The starting design is a 93-residue minibinder modelled against the C-terminal domain of glutathione S-transferase 3 from the housefly, Musca domestica.

Target sequence: CPKKRALINQRLYFDMGTLWKSYADYTYPQFRENKPADPELFKKFESALEFLNIFLSQSKYAAGQTMTLADLAILASVSTFDVVQMDLSKYEHILRWYNMLKDTAPGAAENWAGCLEMKKYF

Starting design: SAKEEVKEIKELLEERIEKLKKEIKKAKASKKKTELQEALIEYAESIIELAEEALKKGDDSDDDDDYDKDISRFFMPYDRLRILLYLLKVLNR

This is the structural model for those sequences.
Amino acid sequence: CPKKRALINQRLYFDMGTLWKSYADYTYPQFRENKPADPELFKKFESALEFLNIFLSQSKYAAGQTMTLADLAILASVSTFDVVQMDLSKYEHILRWYNMLKDTAPGAAENWAGCLEMKKYF
Amino acid sequence: SAKEEVKEIKELLEERIEKLKKEIKKAKASKKKTELQEALIEYAESIIELAEEALKKGDDSDDDDDYDKDISRFFMPYDRLRILLYLLKVLNR
Repeated sequence: CPKKRALINQRLYFDMGTLWKSYADYTYPQFRENKPADPELFKKFESALEFLNIFLSQSKYAAGQTMTLADLAILASVSTFDVVQMDLSKYEHILRWYNMLKDTAPGAAENWAGCLEMKKYF
Repeated sequence: SAKEEVKEIKELLEERIEKLKKEIKKAKASKKKTELQEALIEYAESIIELAEEALKKGDDSDDDDDYDKDISRFFMPYDRLRILLYLLKVLNR
């Protein structure tokens, strides 16, 4: 279905260009350069989380009512936020979705192991 | 040290690129590919391209002040390649 494929692609680009990028922009100066937390970069990260929360308020999965590649990619990003202990408590739709997938999605155990491996650099 | 960390992640990234390329060849050789497998191949190839670009820039840099910035450009492709490699292995079974 072209509309479904377009939505999946949009979510993959959102993950790469908005969700992960805002996380990396906010955290890497703190973790790697010992710079203080930048509240403007945090606001951009919060905005990305708000967009994701809205997407997940509108459907059971990231790109609709069935699990797709978009869920697996975004799971990798959200798992990274989890392993570095970002506070996600105000995003109820992200939490519902994440708790549903974090232990049961294809590749869940390998995803978490990869998050722990990357954490060593922080 | 920062230099050692950059070297380590570059080697891990190169290893993942090669393993992922092998899985992509297996997937492309399959007579039956699902729509999910086709989408995954396309995404994986785009992430490999980003990873190879990041490795090329790292090879051209002699500036020690950029080591932390150098390692950060590897994190996104490294993170994405790990899950893509796993998913293609599962789908190629």

The binder meets a largely helical surface with three helices of its own. Helix 1 forms salt bridges to target R32 and E117 and touches target Y121. Helix 2 rests on target L12 and L69 and pairs with target R5. Helix 3 runs across the site, from target Y28 past W20 and M118 to G107.

All structures and binding effects here are computed predictions that only experiments could confirm. Each variant is compared with the parent sequence, the best design up to that point, and mutations always refer to the binder.

## Variant 1: M76→V

M76, on helix 3, packs against target M16 and W20. Valine here is disfavored by the calculation. No reliable binding pose emerges, so the new contacts are unknown. A short, branched side chain probably cannot reach as far as flexible methionine, and it also suits a helix less well.

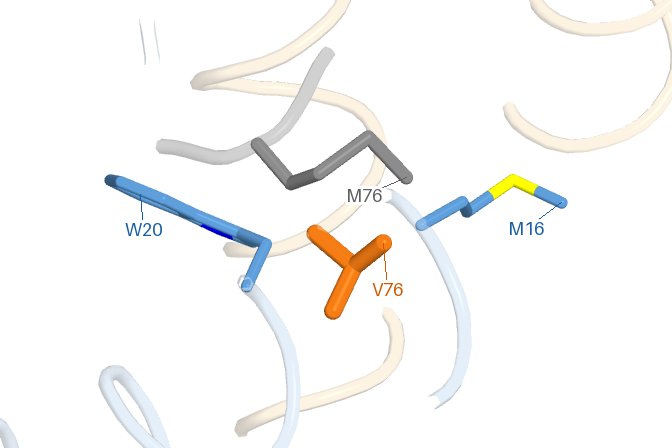
M76→V beside target M16 and W20, with the old side chain in gray, the new one in orange and target residues in blue. In every panel, a dashed line is a polar contact in that particular model; the discussion ignores those that don't recur across predictions.

## Variant 2: E8→M/M76→W/I83→S

In the parent, E8 hydrogen-bonds to and packs on target Y121, M76 lies against target M16 and W20, and I83 grazes target N111. The calculation strongly disfavors this combination and cannot place the binder with confidence. Tryptophan may be too bulky for the methionine site, but the other mutations could contribute as well.

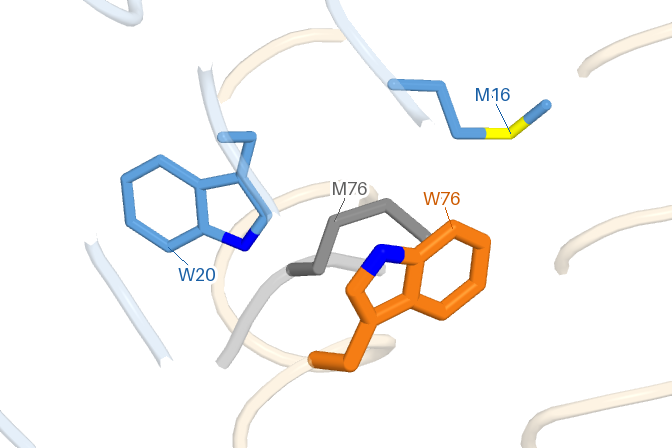
M76→W with target M16 and W20.

## Variant 3: E5→D/L40→S/Y86→A

E5 on helix 1 forms a salt bridge with target R32, L40 on helix 2 packs on target L69, and Y86 on helix 3 covers target G107 and E110. These smaller side chains are favored by the calculation, and the variant becomes the parent sequence.

D5 keeps the salt bridge and adds packing on target Y121. A86 retains the tyrosine's partners, while S40 only brushes target L69. Binder I83 now packs on target L72 and N111. Less bulk may let the helices settle closer, though no single mutation can be credited.

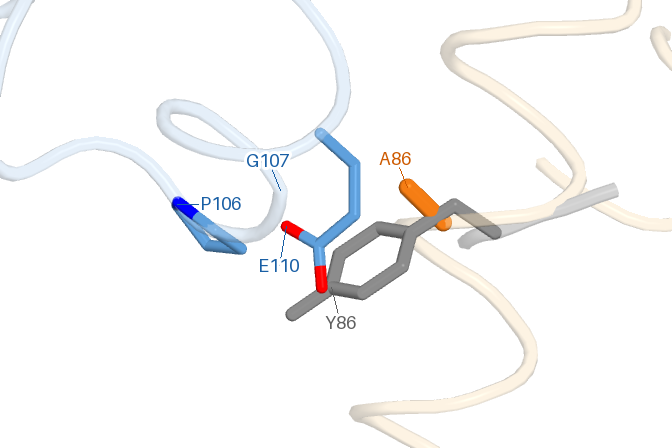
Y86→A with target P106, G107 and E110.

## Variant 4: A39→F/D68→N/D79→Y

A39 on helix 2 barely reaches target R5 and L69. On helix 3, D68 packs and forms a salt bridge with target R32, and D79 makes only glancing contact with target W20, A76, T80 and M118. The result is strongly favored by the calculation, and all three mutations are carried forward.

F39 packs on target R5, I8, N9 and L12, and Y79 on target W20, T80, G114, C115 and M118. N68 trades the salt bridge for hydrogen bonds to the side chain and backbone of R32. The rings plausibly fill underused space, and a carboxylate leaves a mostly nonpolar patch, but these effects cannot be separated here.

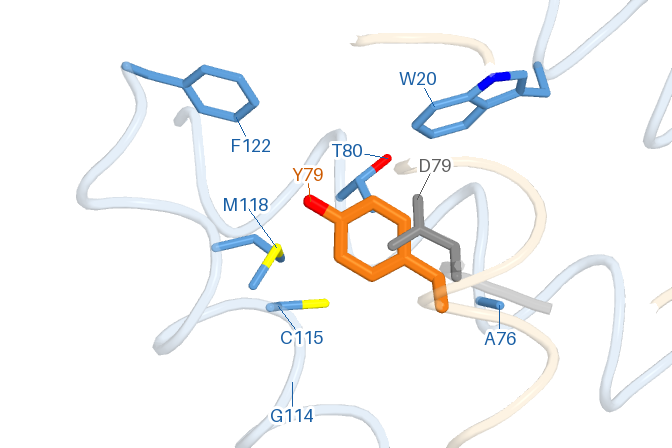
D79→Y among target W20, A76, T80, G114, C115, M118 and F122.

## Variant 5: D5→R/F39→L/I71→M

D5 pairs with target R32 and touches Y121, F39 covers target R5, I8, N9 and L12, and I71 on helix 3 packs on target Y28 and R32. The calculation disfavors the set by a wide margin.

The new arginine keeps only the Y121 contact, L39 reaches only target R5 and I8, and M71 shifts to target Y121. Binder E8 also loses its salt bridge to target K120. Charge reversal near R32 and thinner packing are both likely costs.

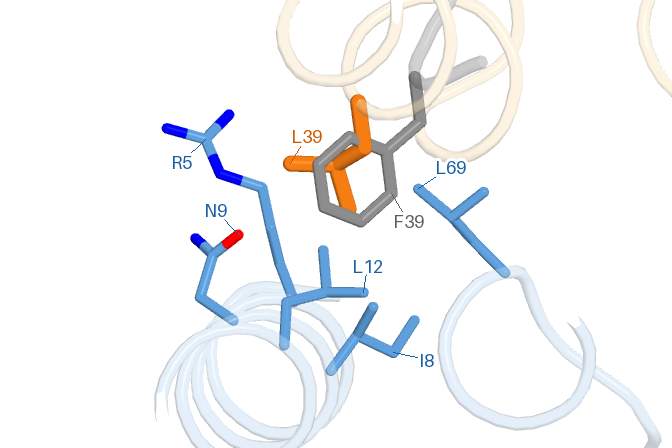
F39→L with target R5, I8, N9, L12 and L69.

## Variant 6: D70→A/Y78→F/V90→L

Of these helix 3 residues, D70 and V90 have no steady target contact, while Y78 hydrogen-bonds to target E117 and packs on M118. The calculation is essentially indifferent, so the parent sequence stays. F78 keeps the M118 packing without the hydrogen bond, A70 makes no steady contact, and L90 grazes target P106. The tyrosine hydroxyl appears dispensable, at least in this combination.

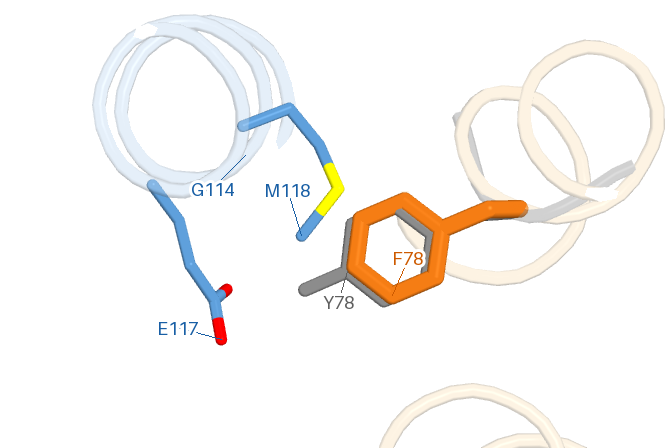
Y78→F with target G114, E117 and M118.

## Variant 7: N68→A

N68 packs on target R32 and hydrogen-bonds to its side chain and backbone. Alanine is strongly disfavored by the calculation. It still touches R32 but has no amide to make those bonds, which suggests that they help anchor this end of helix 3.

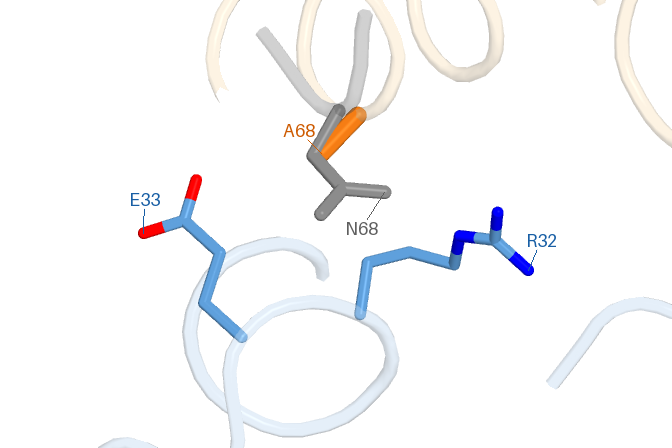
N68→A beside target R32 and E33.

## Variant 8: E42→K/Y79→W/R82→Q

E42 on helix 2 forms a salt bridge with target R5, and Y79 fills the patch between target W20 and M118. R82 on helix 3 bonds to the target E110 backbone, packs on G114 and pairs with E117. Together the mutations are disfavored by the calculation.

K42 has no steady partner, and Q82 keeps only the backbone bond. W79 stays in the patch, exchanging target G114 for F122. The lost salt bridges offer a likely explanation, leaving the effect of tryptophan itself unclear.

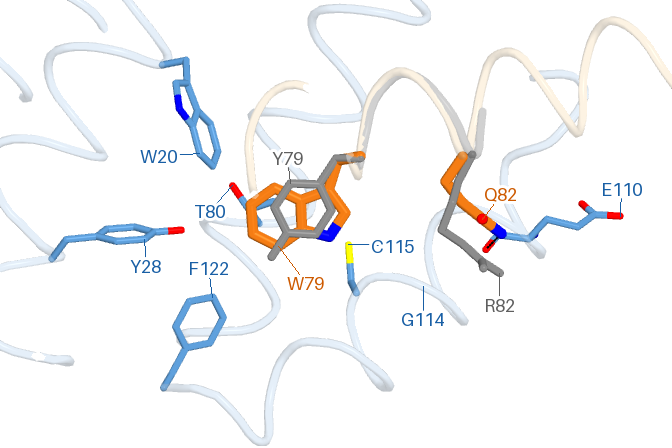
Y79→W/R82→Q with target W20, Y28, T80, E110, G114, C115 and F122.

## Variant 9: E42→K/Y78→F/L87→M

The parent's E42 pairs with target R5, Y78 contacts target E117 and M118, and L87, late in helix 3, packs on target L72 and P106. This variant is heavily disfavored by the calculation.

K42 again loses the salt bridge, F78 keeps only M118, and M87 moves from target P106 toward L69 while still touching L72. Because Y78→F was tolerated in variant 6, the charge reversal and the shifted methionine are the likelier causes.

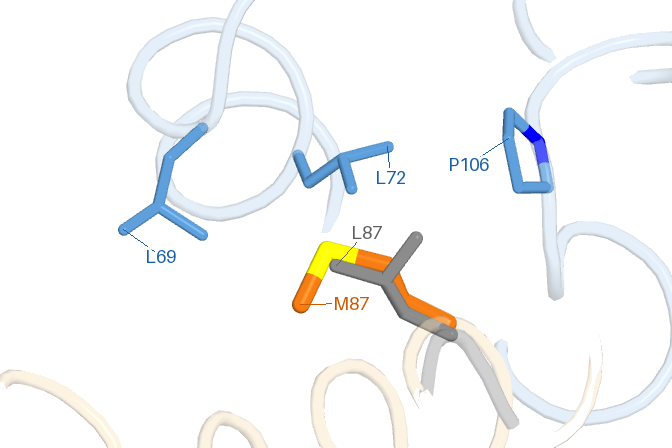
L87→M with target L69, L72 and P106.

## Variant 10: A2→N

A2, at the start of helix 1, only just touches target R32. The calculation strongly disfavors asparagine here. N2 gains a hydrogen bond to R32, but binder N68 loses its bonds to that residue's side chain and backbone. The new bond seems to come at the expense of a more useful arrangement.

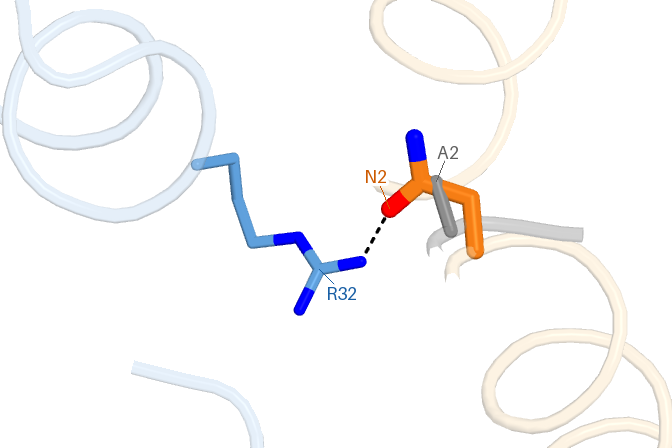
A2→N beside target R32.

## Variant 11: I9→Y/Y43→M/I83→L

I9 on helix 1 packs on target Y121, Y43 on helix 2 on target L12, L69 and A73, and I83 on target L72, G107 and N111. The combination is strongly disfavored by the calculation, with no dependable pose to inspect. Reshaping packing residues on all three helices may spoil the fit, but the responsible mutation cannot be identified.

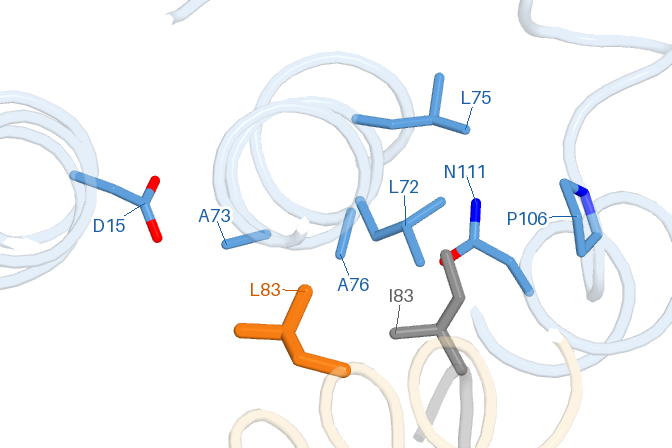
I83→L with target D15, L72, A73, L75, A76, P106 and N111.

## Variant 12: L12→G/S72→T/Y79→H

Binder L12 on helix 1 lightly touches target E117, M118 and Y121. On helix 3, S72 packs on target Y28, and Y79 spans target W20, T80, G114, C115 and M118. The calculation comes out strongly against this variant.

G12 makes no steady contact, T72 keeps Y28, and H79 merely skims target A76, T80 and M118. Binder F75 also loses target W20. The smaller, more polar histidine probably underfills the patch, and glycine may destabilize helix 1.

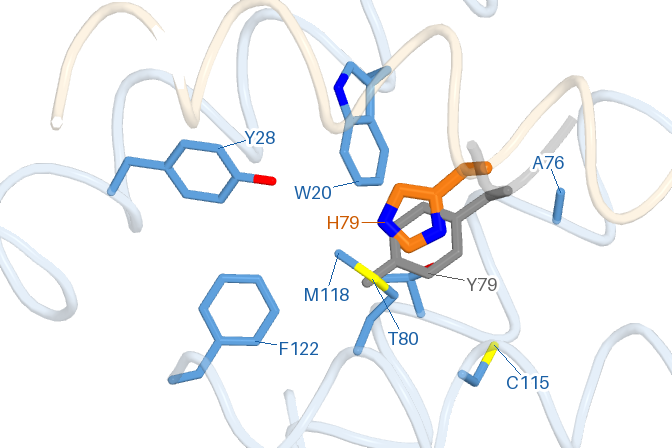
Y79→H with target W20, Y28, A76, T80, C115, M118 and F122.

## Variant 13: Y43→K

Y43 lies on the nonpolar side chains of target L12, L69 and A73. Lysine is disfavored by the calculation, and by a large margin. K43 keeps L12 and L69 and hydrogen-bonds to target N9, but gives up A73. Binder F39 loses its packing on N9, and binder R80 exchanges its hydrogen bond to target S77 for one to the L12 backbone. A charged chain is probably a poor substitute for a broad ring on this surface.

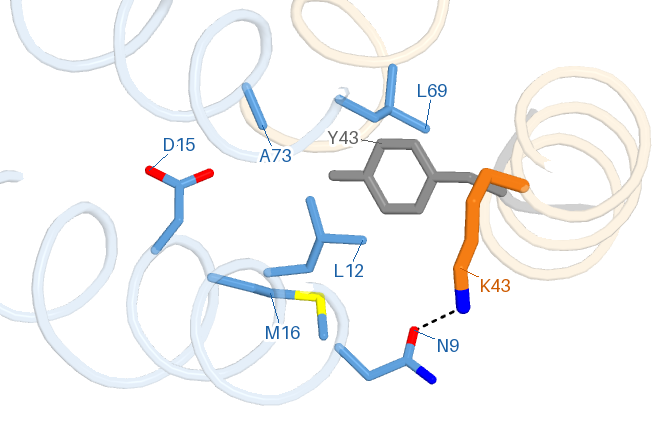
Y43→K with target N9, L12, D15, M16, L69 and A73.

## Variant 14: N68→I

The parent's N68 holds target R32 through packing and hydrogen bonds. The calculation strongly disfavors isoleucine in its place. I68 leaves R32 and packs on target Y28 and E33 instead. Taken with the alanine result, this suggests that the position needs hydrogen bonding that nonpolar bulk cannot replace.

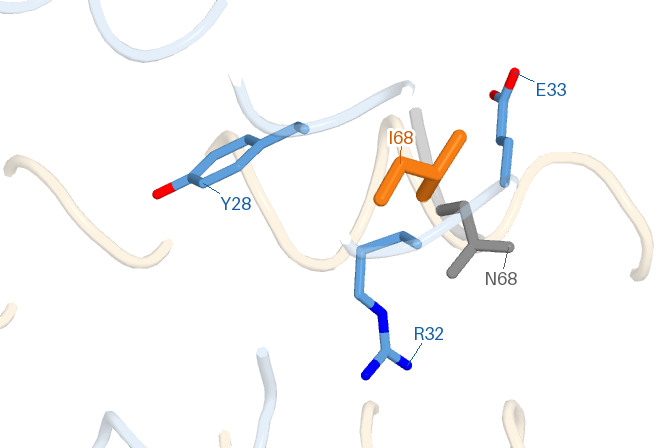
N68→I with target Y28, R32 and E33.

## Variant 15: S72→F/M76→D/L87→M

Along helix 3, S72 touches target Y28, M76 packs on target M16 and W20, and L87 on target L72 and P106. These mutations are strongly disfavored by the calculation.

F72 still touches Y28, D76 replaces the methionine packing with a hydrogen bond to W20, and M87 again swaps P106 for target L69. Binder Y79 and R80 gain contacts, while binder E8 loses its salt bridge to target K120. Placing a charge in the nonpolar methionine site is a plausible cost, though it is not tested alone.

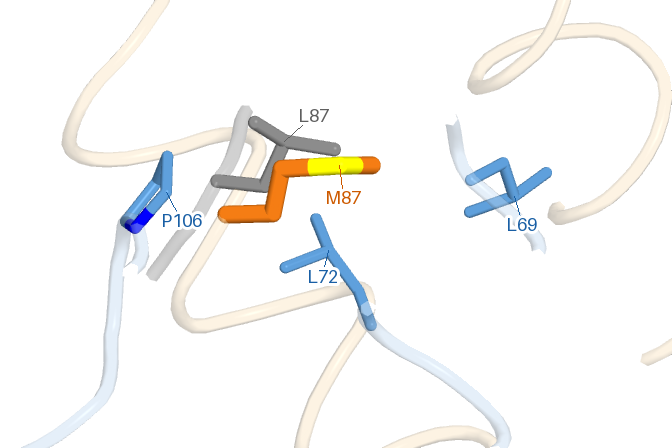
L87→M beside target L69, L72 and P106.

## Variant 16: D65→G/N68→A/R80→V

On helix 3, D65 sits near the like-charged target E33, N68 bonds to target R32, and R80 forms a salt bridge with target D15 and a hydrogen bond to S77. The calculation strongly disfavors the variant and finds no trustworthy pose. N68→A is already costly alone, so any added penalty from removing R80, or relief from removing D65, remains uncertain.

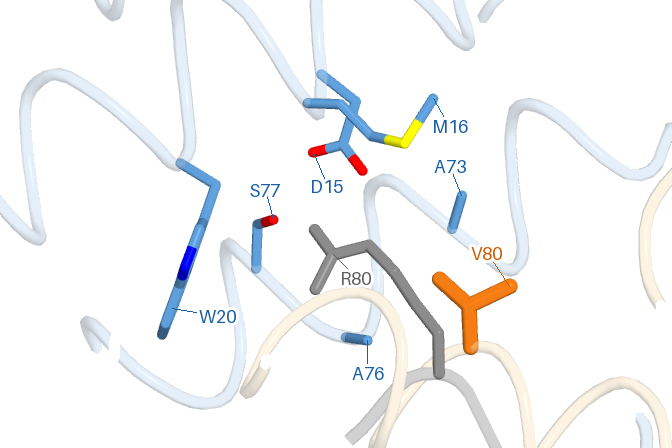
R80→V with target D15, M16, W20, A73, A76 and S77.

## Variant 17: E35→R

E35, on helix 2, barely touches target C1. Arginine is favored by the calculation and joins the parent sequence. R35 likewise only grazes C1, so direct contacts do not explain the gain. Binder D65 no longer sits close to target E33, but that also happens in several disfavored variants.

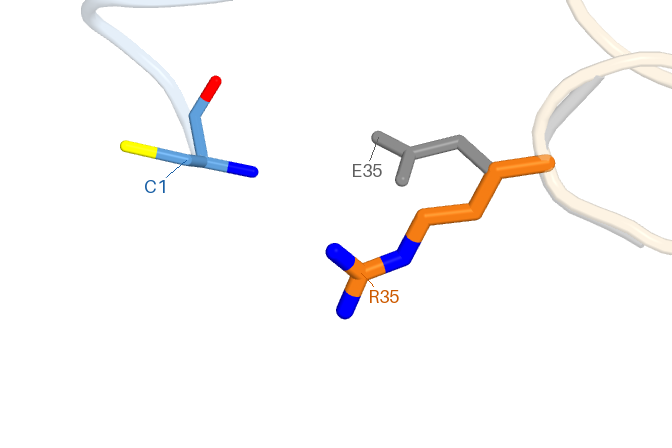
E35→R beside target C1.

## Variant 18: I9→L/K32→E/F75→A

I9 packs on target M118 and Y121, and binder K32, in a loop, has no steady target contact. F75 on helix 3 nestles among target W20, Y28, M118, Y121 and F122. The set is strongly disfavored by the calculation, and the binder's placement becomes uncertain. Removing the ring from this aromatic cluster probably leaves a cavity, although the other mutations may matter too.

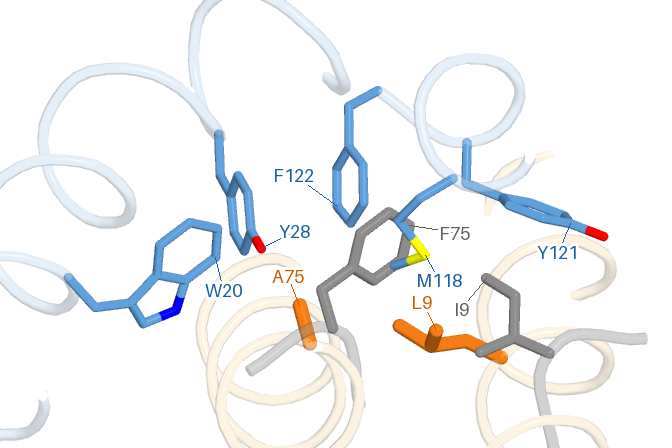
F75→A/I9→L with target W20, Y28, M118, Y121 and F122.

## Variant 19: I9→L/F75→A/Y78→F

All three residues pack on target M118. I9 also touches target Y121, F75 sits in the aromatic cluster, and Y78 hydrogen-bonds to target E117. The calculation strongly disfavors this combination, again without a reliable pose. The shared I9→L/F75→A pair is the likely cause. Losing the ring is the larger chemical change, but neither mutation is tested separately.

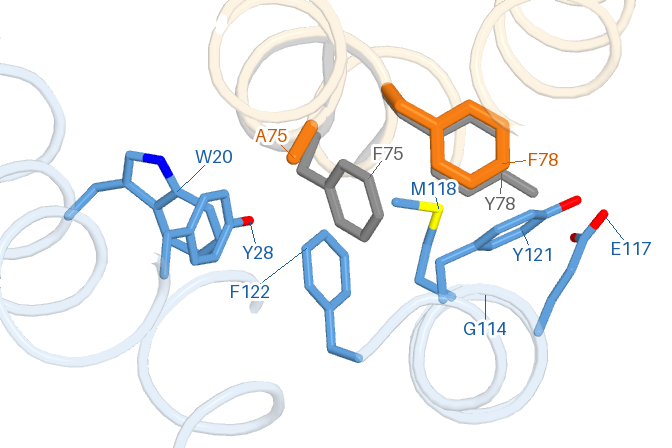
F75→A/Y78→F with target W20, Y28, G114, E117, M118, Y121 and F122.

## The resulting design

The best design is variant 17, which carries E5→D/E35→R/A39→F/L40→S/D68→N/D79→Y/Y86→A. The calculation strongly favors it over the starting design and predicts its interface with confidence.

Final sequence: SAKEDVKEIKELLEERIEKLKKEIKKAKASKKKTRLQEFSIEYAESIIELAEEALKKGDDSDDDDDYNKDISRFFMPYYRLRILLALLKVLNR

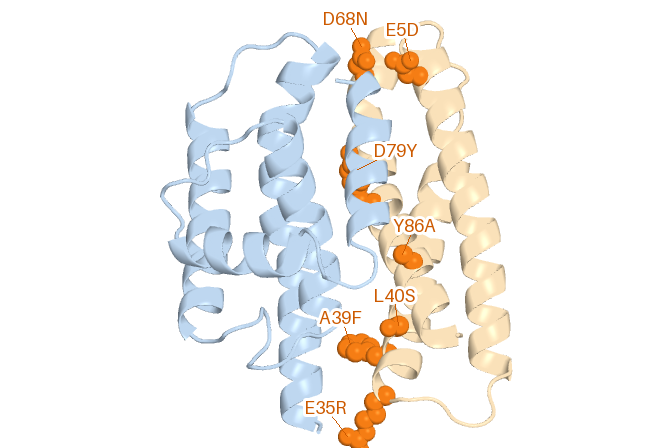
The final complex, with the target in pale blue, the binder in pale orange and side chains that differ from the start as orange spheres.

## What this target wants

The predictions favor large, mostly nonpolar side chains on two patches. On helix 3, binder F75, M76 and Y79 cover the surface around target W20 and M118. On helix 2, binder F39 and Y43 cover the surface around target L12 and L69. Binder I9, I83 and L87 extend the packing, while small residues are accommodated at 40 and 86. Single mutations support methionine at 76 and tyrosine at 43, whereas the evidence for the other packing positions comes from combinations.

Among polar contacts, the predictions most clearly favor asparagine at binder position 68, hydrogen-bonded to target R32. The preferred design also matches charges, with acidic binder residues at 5, 8 and 42 facing target R32, K120 and R5, and arginines at 16, 80 and 82 facing target E117, D15 and E110. Arginine at 35 is favored for reasons the contacts do not reveal.

The calculations argue against shrinking the central packing residues, putting charges on the nonpolar patches, reversing charges in salt bridges, and adding a hydrogen bond that displaces those of binder N68.